Biochemist: The target is a C1q domain-containing protein from Percomorphaceae.

Target sequence: CNSLVIHIALSLSSWAGWLSASLLATGSGYVGPFPAHTTLIFKHVDTNIGKAYNPDTGIFTAPVRGAYHFEWYIGTYGGHQASAAVLVKNSQLIFMAYEHQTSGYGTSAMGATLLLEVGDVVFVRLWENTKVFDDGSHHTTFSGHLLFTM

Starting binder: PGEVRKRLVVSIEPKYAKALAKKMAKKIRELPIKELEIDVKPLPGDRVEYKFRVLSDEDKEEMREELGEAIFSASHDFFQENGIRKSSAELEVQ

Here is the predicted structure of the unmutated complex.
Amino acid sequence: CNSLVIHIALSLSSWAGWLSASLLATGSGYVGPFPAHTTLIFKHVDTNIGKAYNPDTGIFTAPVRGAYHFEWYIGTYGGHQASAAVLVKNSQLIFMAYEHQTSGYGTSAMGATLLLEVGDVVFVRLWENTKVFDDGSHHTTFSGHLLFTM
Amino acid sequence: PGEVRKRLVVSIEPKYAKALAKKMAKKIRELPIKELEIDVKPLPGDRVEYKFRVLSDEDKEEMREELGEAIFSASHDFFQENGIRKSSAELEVQ
């Protein structure tokens, strides 16, 4: 283990966004459906090291060039509307998690590792006419962190 | 004119492979393109790989954005229309 290299990377006091957040700050319920694609804003923030995530916009902005890992979990209840959430990098759709049950509760989750330049943005987009569920058990989440600088 | 290539991996049963390709092709042909090729390859574990080659006179970055939207829109609509209970679609650029 090269502790000096790790120390230098960690000594950047605002180093690398480390995000852990869930959809609802309080209560229980759905977000969506909406007639257009809508950025999900994860308002309950557990971890936001380096303040790379903006809880007013739902957008993670890369503070340094590097490889980052993101995961998003969606809580879903069965019914007429499906649940679909897409990880977006800048203007590019990357990865859709999709679930549609007729009844009952379910979870869908995906992860992606992305090479980001400084200022690249990453967020989760709720697909039009779909919905997701959350409550105090934090079913719908967005997390991410720097793996290493490049 | 420019060429854009994309790779998509979808979590679906192989029996849907051709039908989903058709749905995506229909949506992509609504874009201002000259040529479209879609190679379809079933993968283990109820996954299907799609490789797209699109030729157009459009700016490549604009075409990449439009292609991604068309692919995900067609996939979402296909999942809902066919009662797909759980799926995912991962788009790998270039």

Every structure and outcome here is a computational prediction, and none comes from an assay.

What does the first step, F79L in the binder's second helix, do?

Structural biologist: It is predicted to be very damaging. The binder's Phe79 rests against target Tyr98, and with leucine the binder can no longer be placed reliably. Leucine is still hydrophobic, so the flat ring's shape may be what matters.

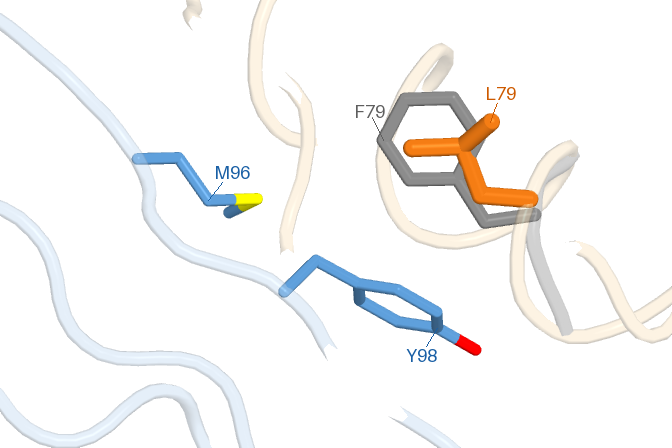
F79L overlaid on the earlier pose, with the old side chain gray, the new one orange, and target Met96 and Tyr98 blue. These views use one predicted model apiece and draw its polar contacts as dashes; the text follows the consensus of the predictions, so the two can differ.

Biochemist: What about F72L, on the same helix?

Structural biologist: That is expected to hurt badly. Phe72 lies across the target's Leu93, Ile94, Met96 and Trp127, while the variant has no dependable binding position. A smaller side chain probably cannot cover this broad hydrophobic patch.

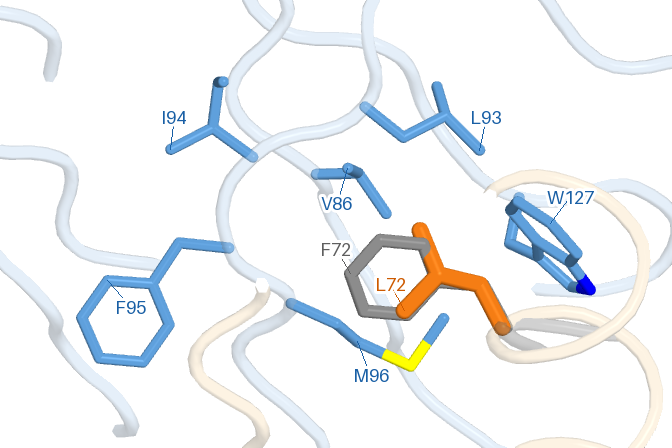
F72L overlaid on the earlier pose, with target Leu93, Ile94, Met96 and Trp127.

Biochemist: And S88F, in the binder's fourth strand?

Structural biologist: The predicted effect is strongly negative. Ser88 sits against target Met110, and with phenylalanine the arrangement of the complex becomes uncertain. There may be too little room for a bulky ring.

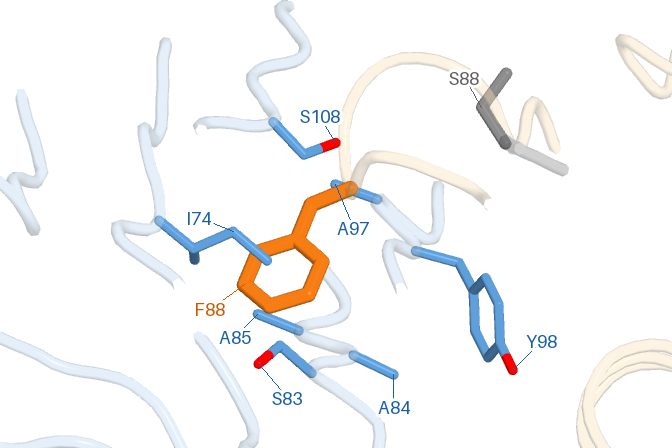
S88F overlaid on the earlier pose, with target Ala84, Ala97, Tyr98 and Ser108.

Biochemist: How does L91I, further along that strand, fare?

Structural biologist: It is predicted to destabilize the complex severely. Leu91 makes a backbone hydrogen bond with target Ile94, which isoleucine could in principle keep, yet no trustworthy placement emerges. Branching closer to the backbone might disturb the fit between the strands.

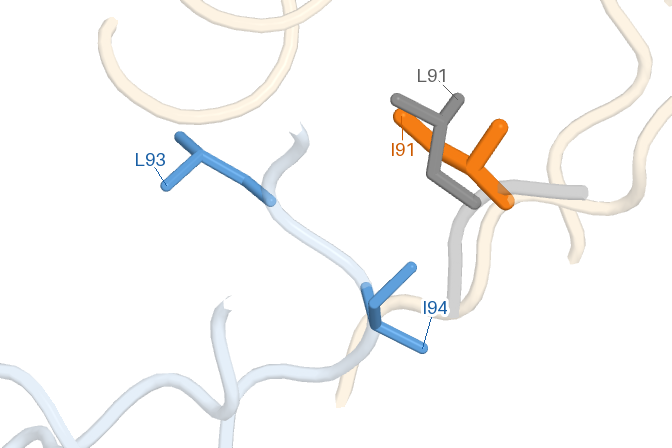
L91I beside target Leu93 and Ile94.

Biochemist: What happens with E69Q, in the second helix?

Structural biologist: This swap is predicted to be very harmful. Glu69 hydrogen-bonds to target His37, and with glutamine the binder's position is unclear. Glutamine has a similar size but no charge, so it may weaken that interaction while adding nothing in return.

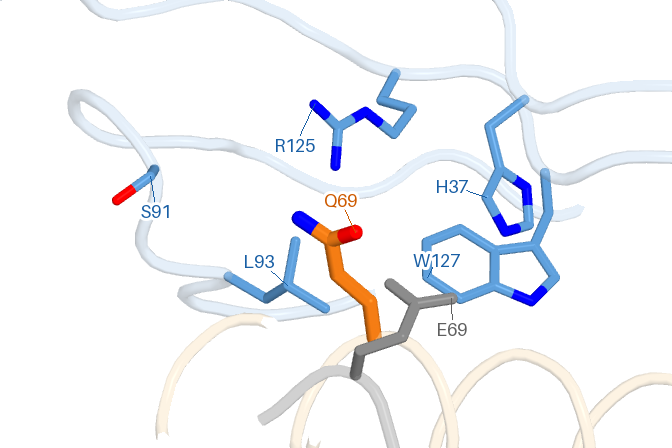
E69Q with target His37, Leu93, Arg125 and Trp127.

Biochemist: And A89S, in the fourth strand?

Structural biologist: It is expected to hurt a great deal. Ala89 pairs its backbone with that of target Met96, and the serine variant cannot be docked with confidence. Perhaps the added hydroxyl is costly to bury among nonpolar neighbours.

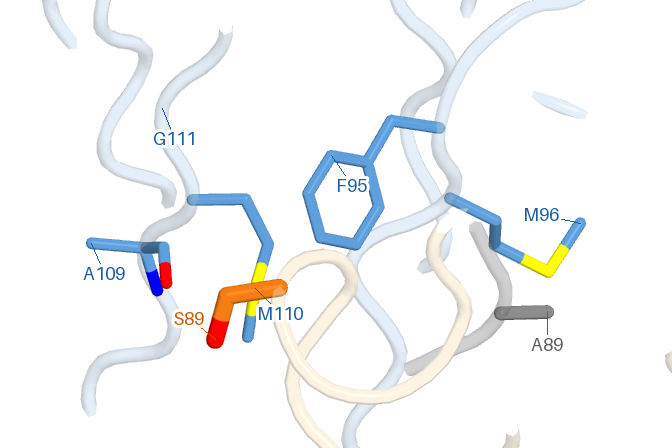
A89S overlaid on the earlier pose, with target Phe95, Met96 and Met110.

Biochemist: Back at binder position 91, what does L91F do?

Structural biologist: It is predicted to be highly damaging. The placement is again unreliable, leaving the backbone bond to target Ile94 in doubt. Since isoleucine also fares badly, leucine's particular shape seems to count, though a backbone contact alone doesn't explain why.

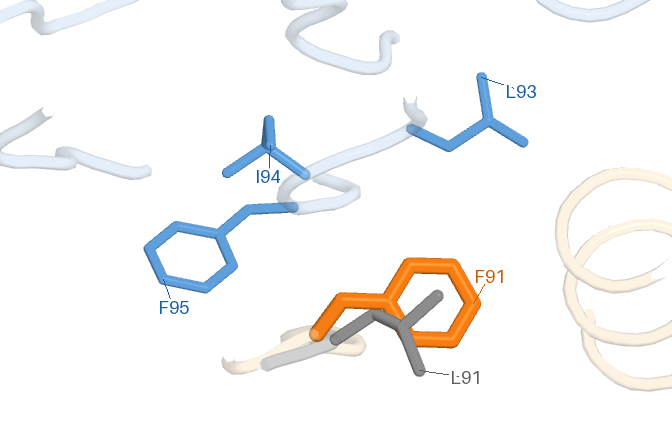
L91F beside target Leu93, Ile94 and Phe95.

Biochemist: What about E90D, next door?

Structural biologist: Its predicted effect is sharply negative, so the starting sequence remains the best design so far. Glu90 leans on target Phe95, whereas the variant finds no convincing position. Aspartate keeps the charge but is one methylene shorter, offering less nonpolar surface, which may suit the ring poorly.

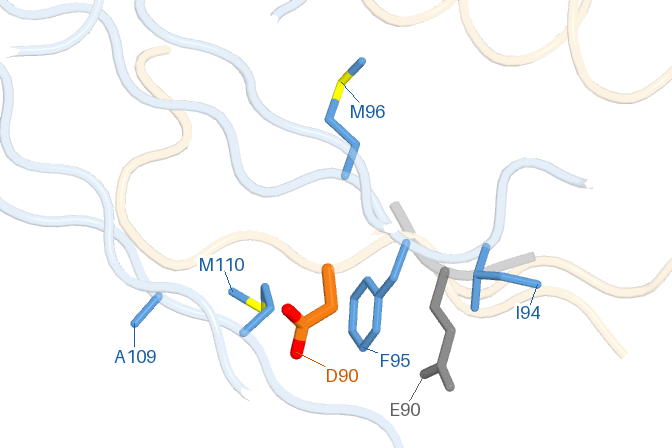
E90D overlaid on the earlier pose, with target Ile94, Phe95 and Met96.

Biochemist: How does E69Y, in the second helix, compare?

Structural biologist: It is expected to help, and it is carried forward. Where glutamate hydrogen-bonds to target His37, Tyr69 nestles against the target's His37, Leu93 and Trp127 and hydrogen-bonds to its Arg125. Binder Lys6 also gains a hydrogen bond to target Gln92. Unlike glutamine, tyrosine plausibly repays the lost charge, with a ring for the hydrophobic patch and a hydroxyl for its polar rim.

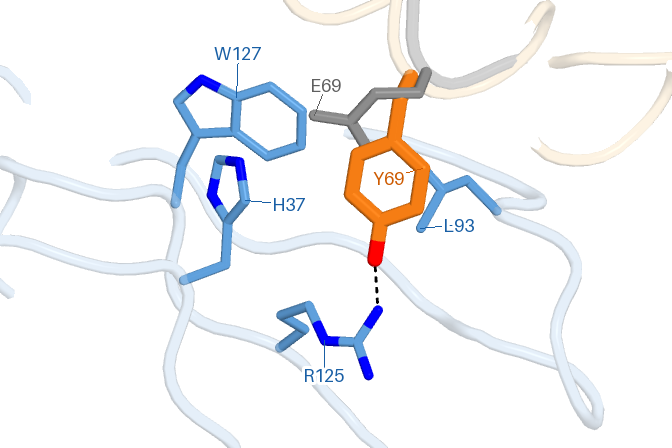
E69Y with target His37, Leu93, Arg125 and Trp127.

Biochemist: With Tyr69 in place, what does E90R do?

Structural biologist: It is predicted to stabilize the complex and joins the best design so far. Arg90 lies against target Phe95 just as glutamate does, while binder Phe72 loses a contact with target Val86, so the contacts don't explain the gain. Arginine's long chain and positive charge may suit an aromatic neighbour, which would also fit the poor showing of short, negative aspartate.

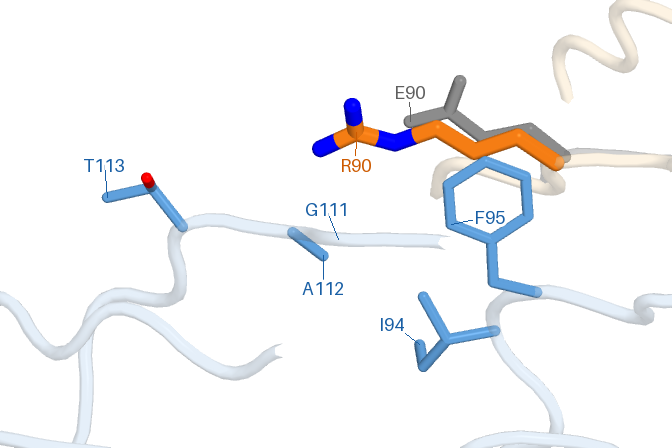
E90R with target Ile94, Phe95, Ala112 and Thr113.

Biochemist: And R64E, in the second helix?

Structural biologist: This step is predicted to be advantageous, so Glu64 stays too. Either side chain only grazes target Gln92, and the binder's Lys6 and Glu61 both lose hydrogen bonds to that residue. The charge reversal might improve the wider electrostatics, but the contacts offer no clear reason.

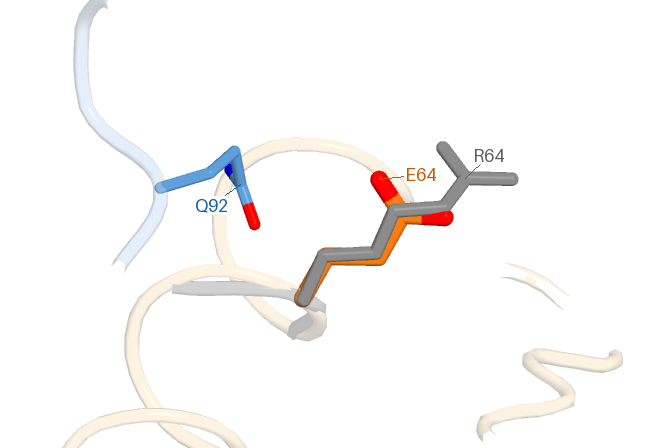
R64E beside target Gln92.

Biochemist: What does Y69H do to that design?

Structural biologist: It is predicted to be harmful, and tyrosine is retained. His69 still touches target Leu93, but gives up the contacts with the target's His37 and Trp127 and the hydrogen bond to its Arg125. The smaller ring apparently lacks the reach to span this site.

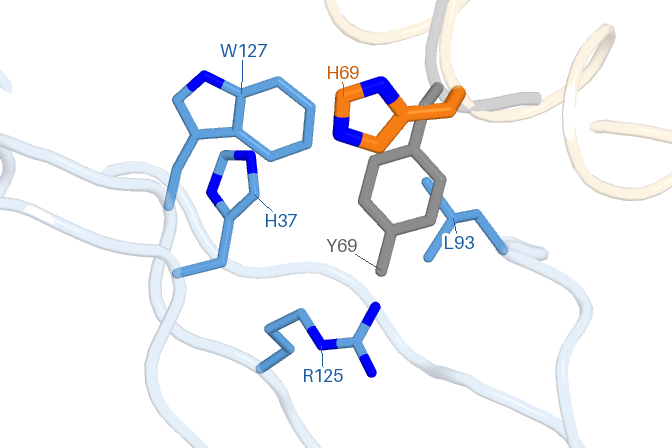
Y69H with target His37, Leu93, Arg125 and Trp127.

Biochemist: How about F79H, further along the helix?

Structural biologist: That is predicted to destabilize the complex greatly, so it is dropped. His79 still meets target Tyr98, but binder Phe72 loses touch with target Ile94, and binder His76 with target Met96. The binder's Lys6, Arg85 and Ser87 gain contacts with the target's Gln92, Gln101 and Tyr98, respectively, without making up the difference. A more polar ring may unsettle the helix on the hydrophobic surface.

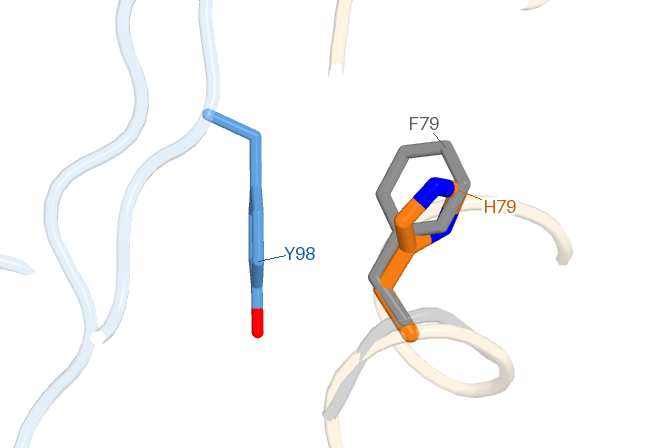
F79H beside target Tyr98.

Biochemist: And R85K, in the loop before the fourth strand?

Structural biologist: It is predicted to be tolerated, with essentially no change, and the best design so far keeps arginine. Both residues form a backbone-to-backbone hydrogen bond with target His100. That bond needs no particular side chain, and the positive charge is conserved, which probably explains the indifference.

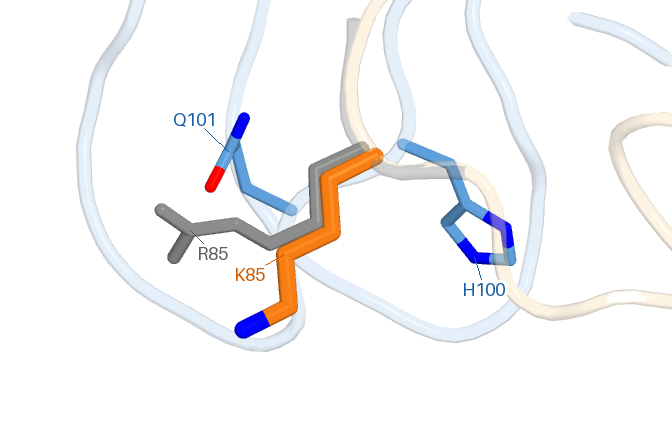
R85K beside target His100 and Gln101.

Biochemist: What does F79I do in the second helix?

Structural biologist: It is expected to hurt, so phenylalanine stays. Ile79 keeps contact with target Tyr98, but binder Gln80 loses its backbone hydrogen bond to that residue, and binder Tyr69 parts from target Trp127. Together with leucine and histidine, this suggests that the position prefers a side chain that is both aromatic and hydrophobic.

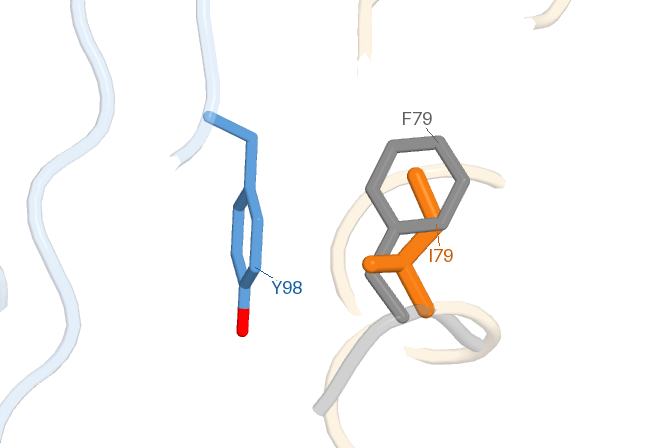
F79I beside target Tyr98.

Biochemist: Which design is best overall?

Structural biologist: The one carrying E69Y, E90R and R64E. Their combined predicted effect is strongly positive relative to the start, and the interface is modelled with confidence.

Final binder: PGEVRKRLVVSIEPKYAKALAKKMAKKIRELPIKELEIDVKPLPGDRVEYKFRVLSDEDKEEMEEELGYAIFSASHDFFQENGIRKSSARLEVQ

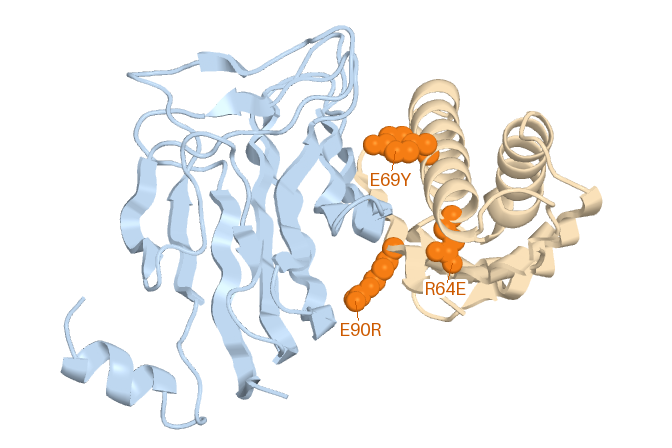
The whole final complex, with the target pale blue, the binder pale orange, and the side chains changed by R64E, E69Y and E90R as orange spheres.

Biochemist: So what does this target want from a binder?

Structural biologist: The predictions favor a helix covering the target's hydrophobic face, alongside a strand that pairs with its backbone. On the binder's helix, they favor phenylalanine at 72 for the patch around target Leu93, Met96 and Trp127, and phenylalanine at 79 for target Tyr98. Tyrosine at 69 extends that coverage and reaches target Arg125. Binder His76 also touches this face, though no swap probes it, and glutamate is preferred to arginine at the peripheral position 64.

Along the loop and strand, the binder's Arg85, Ser87, Ala89 and Leu91 make backbone hydrogen bonds to the target's His100, Tyr98, Met96 and Ile94, while binder Lys86 forms a salt bridge with target Glu99. Side chains still matter here: the predictions favor small serine at binder position 88, alanine at 89, long, positive arginine at 90 and leucine at 91, with either arginine or lysine at 85.

They argue against replacing the helix's key aromatic rings with smaller or aliphatic side chains, putting glutamine at 69, adding bulk at 88 or a hydroxyl at 89, shortening the side chain at 90, or reshaping the leucine at 91.